The target was an NMD3 family protein from Geobacter, possibly a single domain of it.

Target sequence: MTPRGHRISMEEKGQRATRSTDVYHTEATSKQAARCSRCKAIYWNKRWYLDEEQFSVTSRGVIRHSIVCPACQRMLDNNPAGIATFRGDYLIQHEDEILNTIKNTEKKSRMKNPLSRIMEVVQEGNVLTISTSDDKLAQKIGRDVFKAHSGDLQYLWSHEHNFVRVLWSRQQ

Starting nanobody binder, numbered sequentially along the chain: QVQLVESGGGLVRTGGSLRLSCAASGSILRNSNFKWYRQAPGLQREWIATILNKKNIFYASSVEGRFTGSRENEETVYLYLNNLEPEDTAVYYCEVILFRTGESYWGQGTQVTVSS

Every structure described here, and every gain or loss in binding, was computed rather than measured.

## Trial 1: position 97

The change p.Ile97Lys, in the binder's CDR3, was predicted to strengthen binding. Isoleucine had only grazed Val122 and Glu124 on a target strand. Lysine lay against Glu124 and formed a salt bridge with it, so the gain probably came from giving that acidic side chain a positive partner. This variant became the current lead.

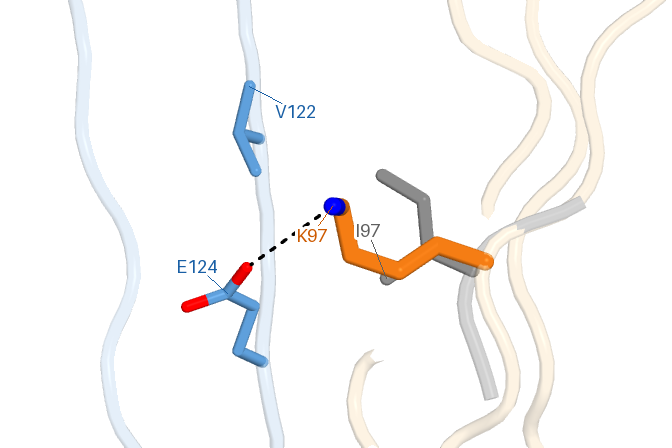
The p.Ile97Lys change beside target Val122 and Glu124, with the old side chain in gray, the new one in orange and target residues in blue. Throughout, dashed lines are the polar contacts of just the one model drawn; the text counts only contacts that most of the models share.

## Trial 2: position 57

In CDR2, p.Ile57Leu was expected to hurt binding. Ile57 had hydrogen-bonded through its backbone to Lys103 on a target helix, and the leucine variant could not be placed reliably on the target. Leucine offers the same backbone groups, so that bond did not explain the loss. The current lead kept Ile57.

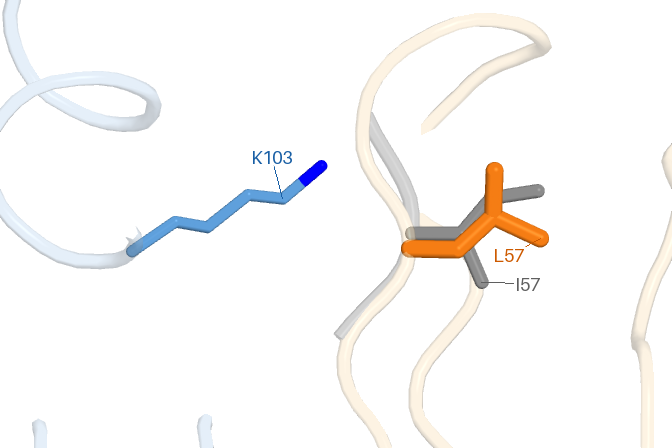
Close-up of p.Ile57Leu with target Lys103.

## Trial 3: position 52

A large drop in binding was predicted for p.Leu52Asn, also in CDR2. Leu52 had rested against Leu99 on the target helix, while the variant had no dependable binding geometry. Asparagine is similar in size but polar, and its amide was probably a poor substitute in a contact between two hydrocarbon side chains. Leucine stayed.

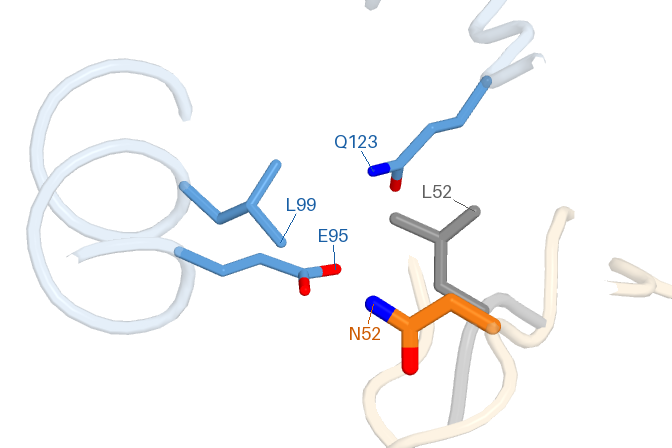
The p.Leu52Asn variant laid onto the earlier design's pose, with target Glu95, Leu99 and Gln123.

## Trial 4: position 50

The CDR2 change p.Thr50Leu was predicted to weaken binding sharply. Thr50 had both touched target Val121 and hydrogen-bonded to its backbone. With leucine, the arrangement of the complex became uncertain. Leucine is bulkier and has no hydroxyl, so crowding or the loss of a polar partner for the strand could have been responsible. The change was dropped.

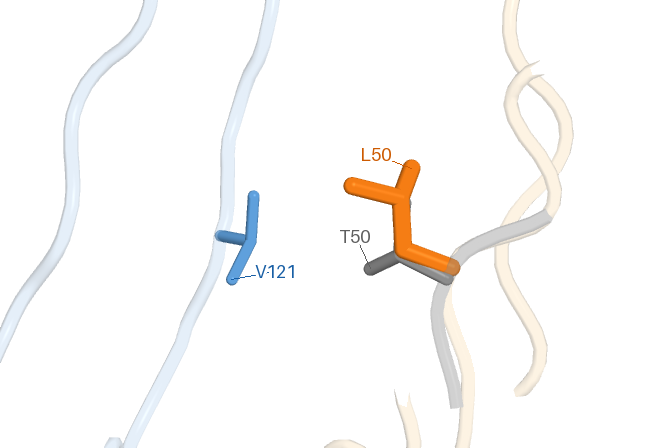
Close-up of p.Thr50Leu with target Val121.

## Trial 5: position 58

Binding was expected to suffer with p.Phe58Leu in CDR2. The phenylalanine ring had covered a largely hydrophobic patch formed by target Leu99, Ile102, Lys103, Ile118 and Val121. Leucine still met Lys103 and Val121 but lost the rest. It apparently had suitable chemistry with too little surface to span the patch, and the current lead retained Phe58.

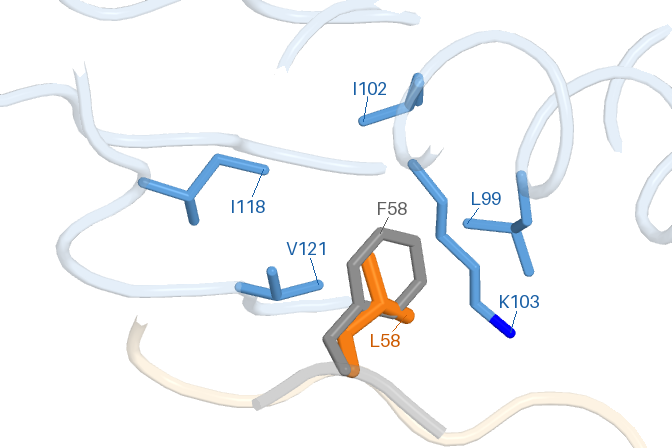
The p.Phe58Leu change among target Leu99, Ile102, Lys103, Ile118 and Val121.

## Trial 6: position 58

The change p.Phe58Ala was predicted to weaken binding greatly. No trustworthy complex emerged to compare with the broad contact made by Phe58. Alanine's methyl group would leave most of the target patch uncovered, which fitted a larger penalty than leucine had incurred. It was not carried forward.

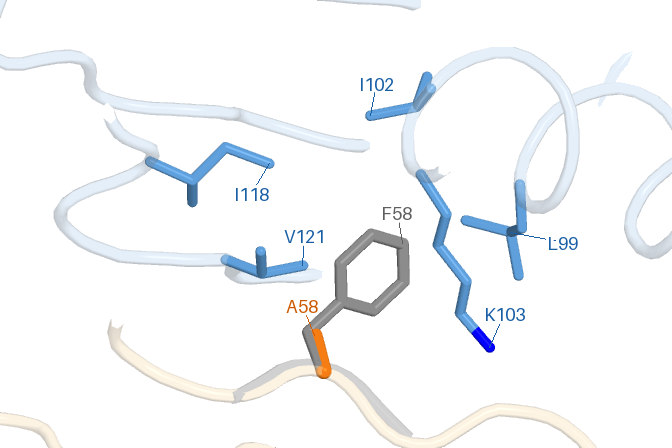
The p.Phe58Ala variant laid onto the earlier design's pose, with target Leu99, Ile102, Lys103, Ile118 and Val121.

## Trial 7: position 52

Serine, introduced by p.Leu52Ser, was expected to hurt binding badly. The variant's position on the target was unresolved. Being short and polar, serine could hardly reproduce the contact between binder Leu52 and target Leu99. Together with asparagine, it suggested a need for nonpolar bulk here, and Leu52 remained.

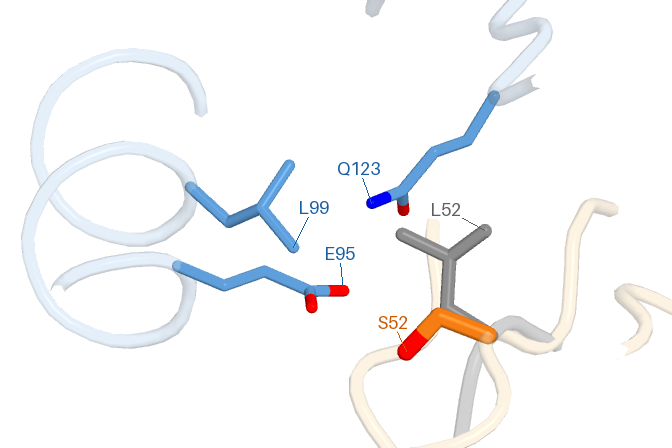
Close-up of p.Leu52Ser with target Glu95, Leu99 and Gln123.

## Trial 8: position 58

For p.Phe58Tyr, the prediction was much weaker binding. Tyrosine preserves the ring that had lain across target Leu99, Ile102 and their neighbours, yet the variant could not be docked with confidence. The added hydroxyl may have been crowded, or buried without a hydrogen-bond partner. An aromatic ring alone seemed insufficient, and the change was discarded.

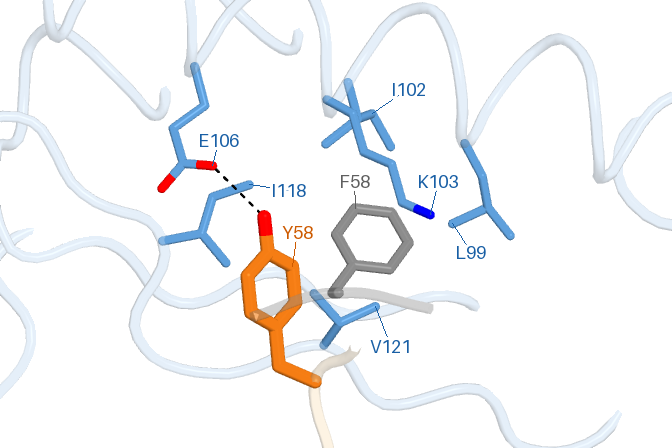
The p.Phe58Tyr change with target Leu99, Ile102, Lys103, Glu106, Ile118 and Val121.

## Trial 9: position 52

The change p.Leu52Gln was predicted to weaken binding severely. The contact between Leu52 and target Leu99 gave way to an ill-defined complex. Glutamine reaches farther than asparagine or serine but still ends in a polar group, so extra length did not appear to make up for lost hydrophobicity. The current lead was unchanged.

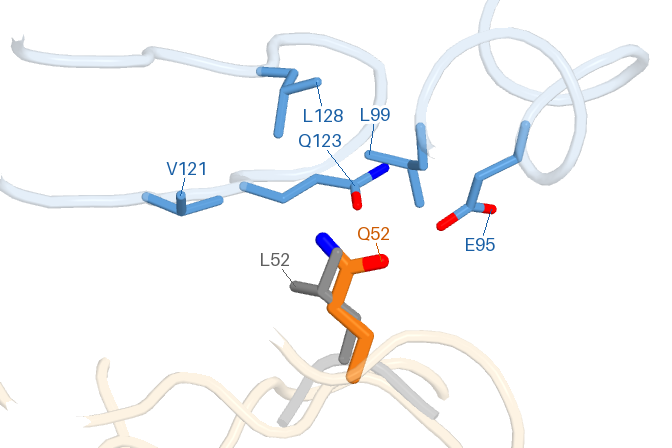
The p.Leu52Gln variant laid onto the earlier design's pose, with target Glu95, Leu99, Val121, Gln123 and Leu128.

## Trial 10: position 58

Histidine at this site, p.Phe58His, was expected to hurt binding heavily. The variant had no reliable placement. Its ring is smaller and more polar than phenylalanine's, and would probably be costly to bury among target Leu99, Ile102, Ile118 and Val121. As with tyrosine, polarity seemed unwelcome in this patch, and Phe58 stayed.

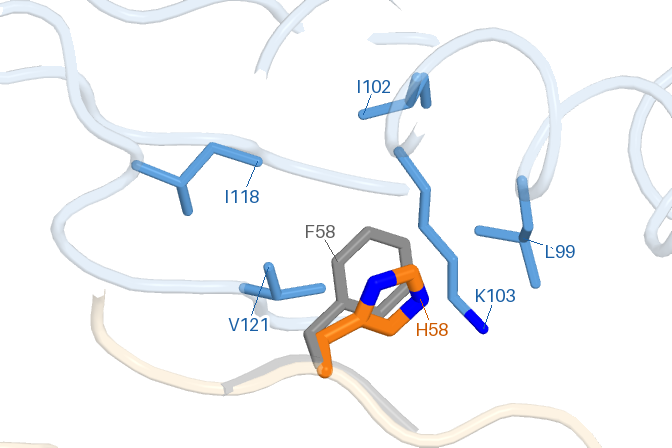
The p.Phe58His variant laid onto the earlier design's pose, with target Leu99, Ile102, Lys103, Ile118 and Val121.

## Trial 11: position 50

A steep loss of binding was predicted for p.Thr50Tyr. Threonine had sat close against target Val121, whereas the tyrosine variant's fit could not be established. Tyrosine has a hydroxyl too, but carries it at the far end of a large ring, probably out of position for the Val121 backbone. Threonine was retained.

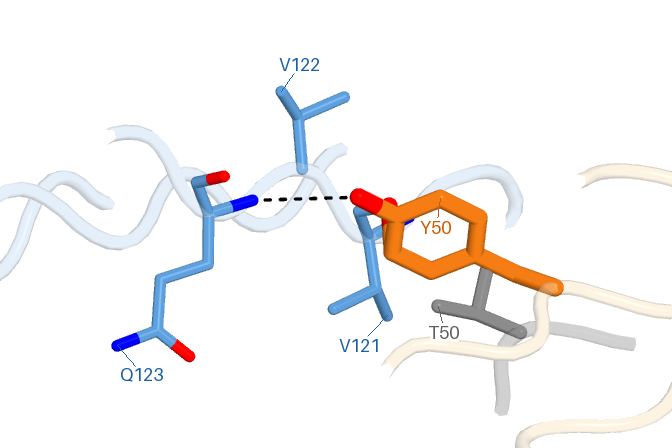
Close-up of p.Thr50Tyr with target Val121, Val122 and Gln123.

## Trial 12: position 50

The change p.Thr50Gln was predicted to weaken binding substantially. Glutamine can form hydrogen bonds, but no credible complex showed it replacing threonine's bond to the backbone of target Val121. Leucine, tyrosine and glutamine differ in chemistry and are all larger than threonine, which suggested that room beside the strand was limited. The current lead kept Thr50.

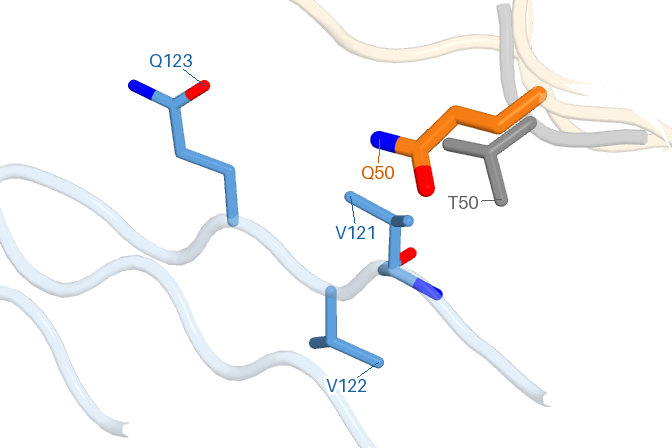
Close-up of p.Thr50Gln with target Val121, Val122 and Gln123.

## Trial 13: position 53

In CDR2, p.Asn53Arg was expected to help binding. Asparagine had only brushed Glu95 on the target helix, while the longer, positively charged arginine formed a salt bridge with it. Elsewhere, binder Glu64 no longer sat close to the similarly charged target Glu106. The new charge pair probably drove the gain, perhaps aided by reduced repulsion. The variant, carrying Lys97 and Arg53, became the current lead.

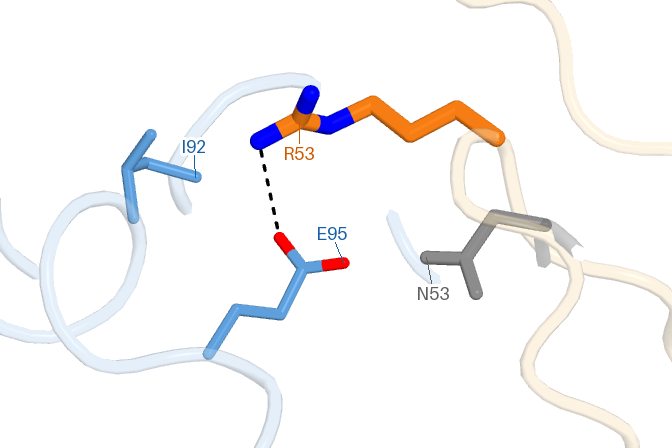
The p.Asn53Arg change beside target Ile92 and Glu95.

## Trial 14: position 57

Made this time with Arg53 present, p.Ile57Leu was again predicted to weaken binding. Leucine preserved the backbone hydrogen bond to target Lys103, but binder Glu64 was once more near target Glu106. That repulsion may have contributed, though it could not be checked in the earlier leucine variant. Isoleucine's branching near the backbone may have supported the local conformation better in both cases. Ile57 stayed.

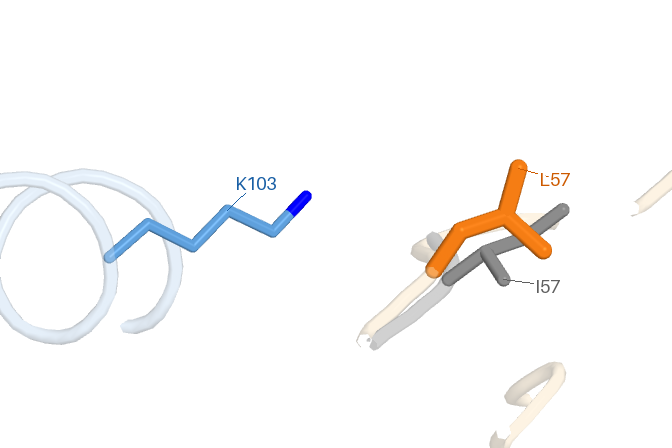
Close-up of p.Ile57Leu with target Lys103.

## Trial 15: position 54

The CDR2 change p.Lys54His was expected to hurt binding. Lysine had made only glancing contact with target Ile92, Glu95 and Asp96, and histidine still skimmed Glu95 and Asp96. Such faint contacts explained little. Histidine is mostly uncharged at neutral pH, so it may have given up a longer-range attraction to these acidic residues. The current lead retained Lys54.

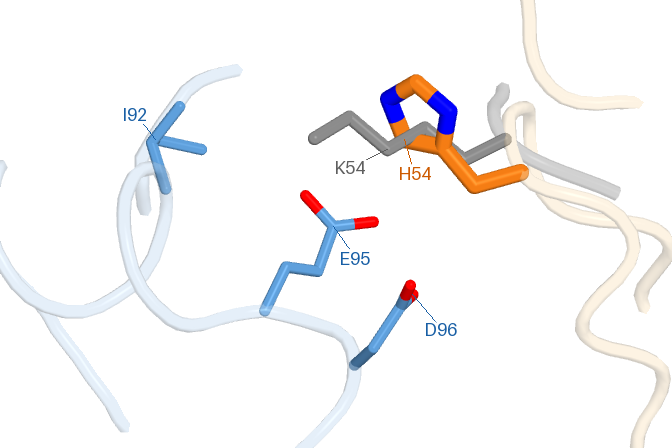
The p.Lys54His change near target Ile92, Glu95 and Asp96.

## Trial 16: position 52

Binding was predicted to weaken markedly with p.Leu52Arg. Where leucine had nestled against target Leu99, arginine left the binder without a well-defined orientation. Although target Glu95 was nearby, a positive charge did not appear to compensate for the nonpolar contact. This matched the results for asparagine, serine and glutamine, and the change was set aside.

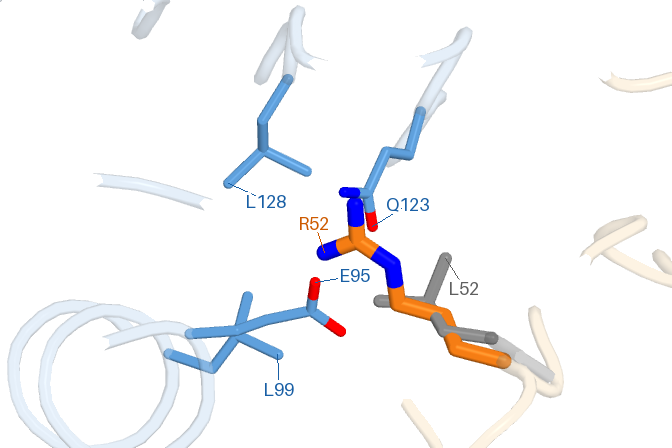
The p.Leu52Arg variant laid onto the earlier design's pose, with target Glu95, Leu99, Gln123 and Leu128.

## Trial 17: position 33

The CDR1 change p.Asn33Ser was predicted to strengthen binding. Asparagine had hydrogen-bonded to the backbone of target Gln123, and serine gave up that bond, keeping only a faint contact. Meanwhile, binder Leu52 gained a contact with Gln123. The smaller side chain may have let the surfaces settle closer, although the contacts did not fully explain the gain. This variant became the current lead.

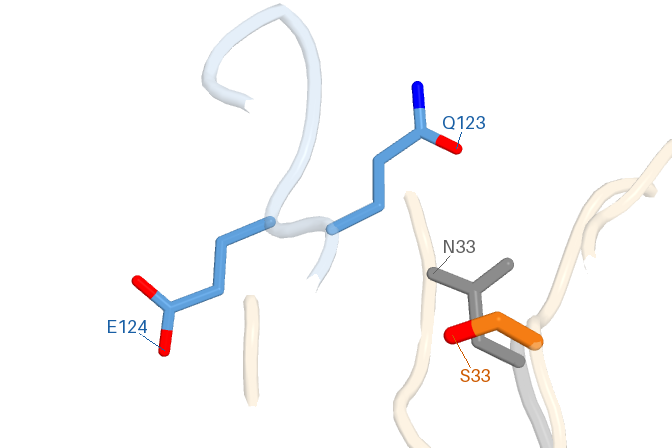
Close-up of p.Asn33Ser with target Gln123 and Glu124.

## The final design

The best design overall carried p.Asn33Ser, p.Asn53Arg and p.Ile97Lys. It was predicted to bind far more strongly than the starting nanobody, with moderate confidence in the modelled interface.

Final sequence: QVQLVESGGGLVRTGGSLRLSCAASGSILRNSSFKWYRQAPGLQREWIATILRKKNIFYASSVEGRFTGSRENEETVYLYLNNLEPEDTAVYYCEVKLFRTGESYWGQGTQVTVSS

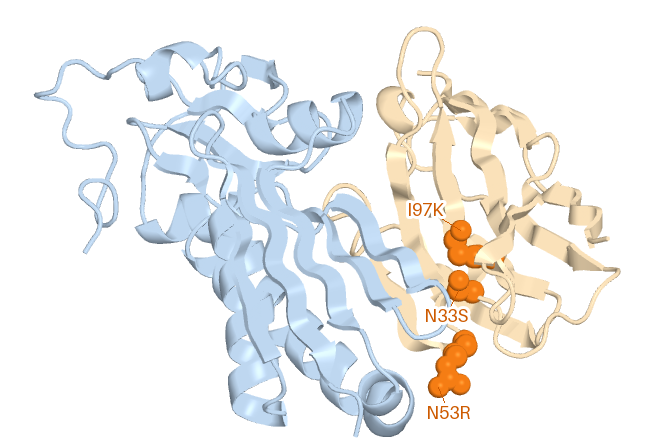
The whole final complex, with the target in pale blue, the binder in pale orange and side chains that differ from the start as orange spheres.

## What this target wants from a binder

The predictions favored a closely fitted, largely nonpolar core between the target's helix and strand. Binder position 58 did best with phenylalanine, spanning target Leu99, Ile102, Lys103, Ile118 and Val121. Position 52 did best with leucine, against target Leu99 and Gln123. Position 50 favored the compact threonine, which hydrogen-bonded to the target's Val121 backbone, and position 57 favored isoleucine over leucine.

Around that core, the predictions favored long, positive side chains facing target acids: Lys97 at Glu124, Arg53 at Glu95 and, more tentatively, Lys54 near Glu95 and Asp96. In the final model, Arg53 also hydrogen-bonded to the backbone of target Ile92. At binder position 33, the small serine was preferred even at the cost of a hydrogen bond.

Other modelled contacts went untested. Binder Trp47 lay along target Ile118 to Val121, binder Lys35 and Tyr37 engaged target Glu120, and binder Asn56 hydrogen-bonded to target Asp96. Binder Glu46, Glu64 and Glu85 paired with target Arg38, Arg110 and Lys40, respectively. The binder's own Arg38 sat near target Arg38, a possible source of repulsion.

The predictions argued most strongly against polar or charged residues at binder position 52, tiny side chains or polar rings at 58, and added bulk at 50.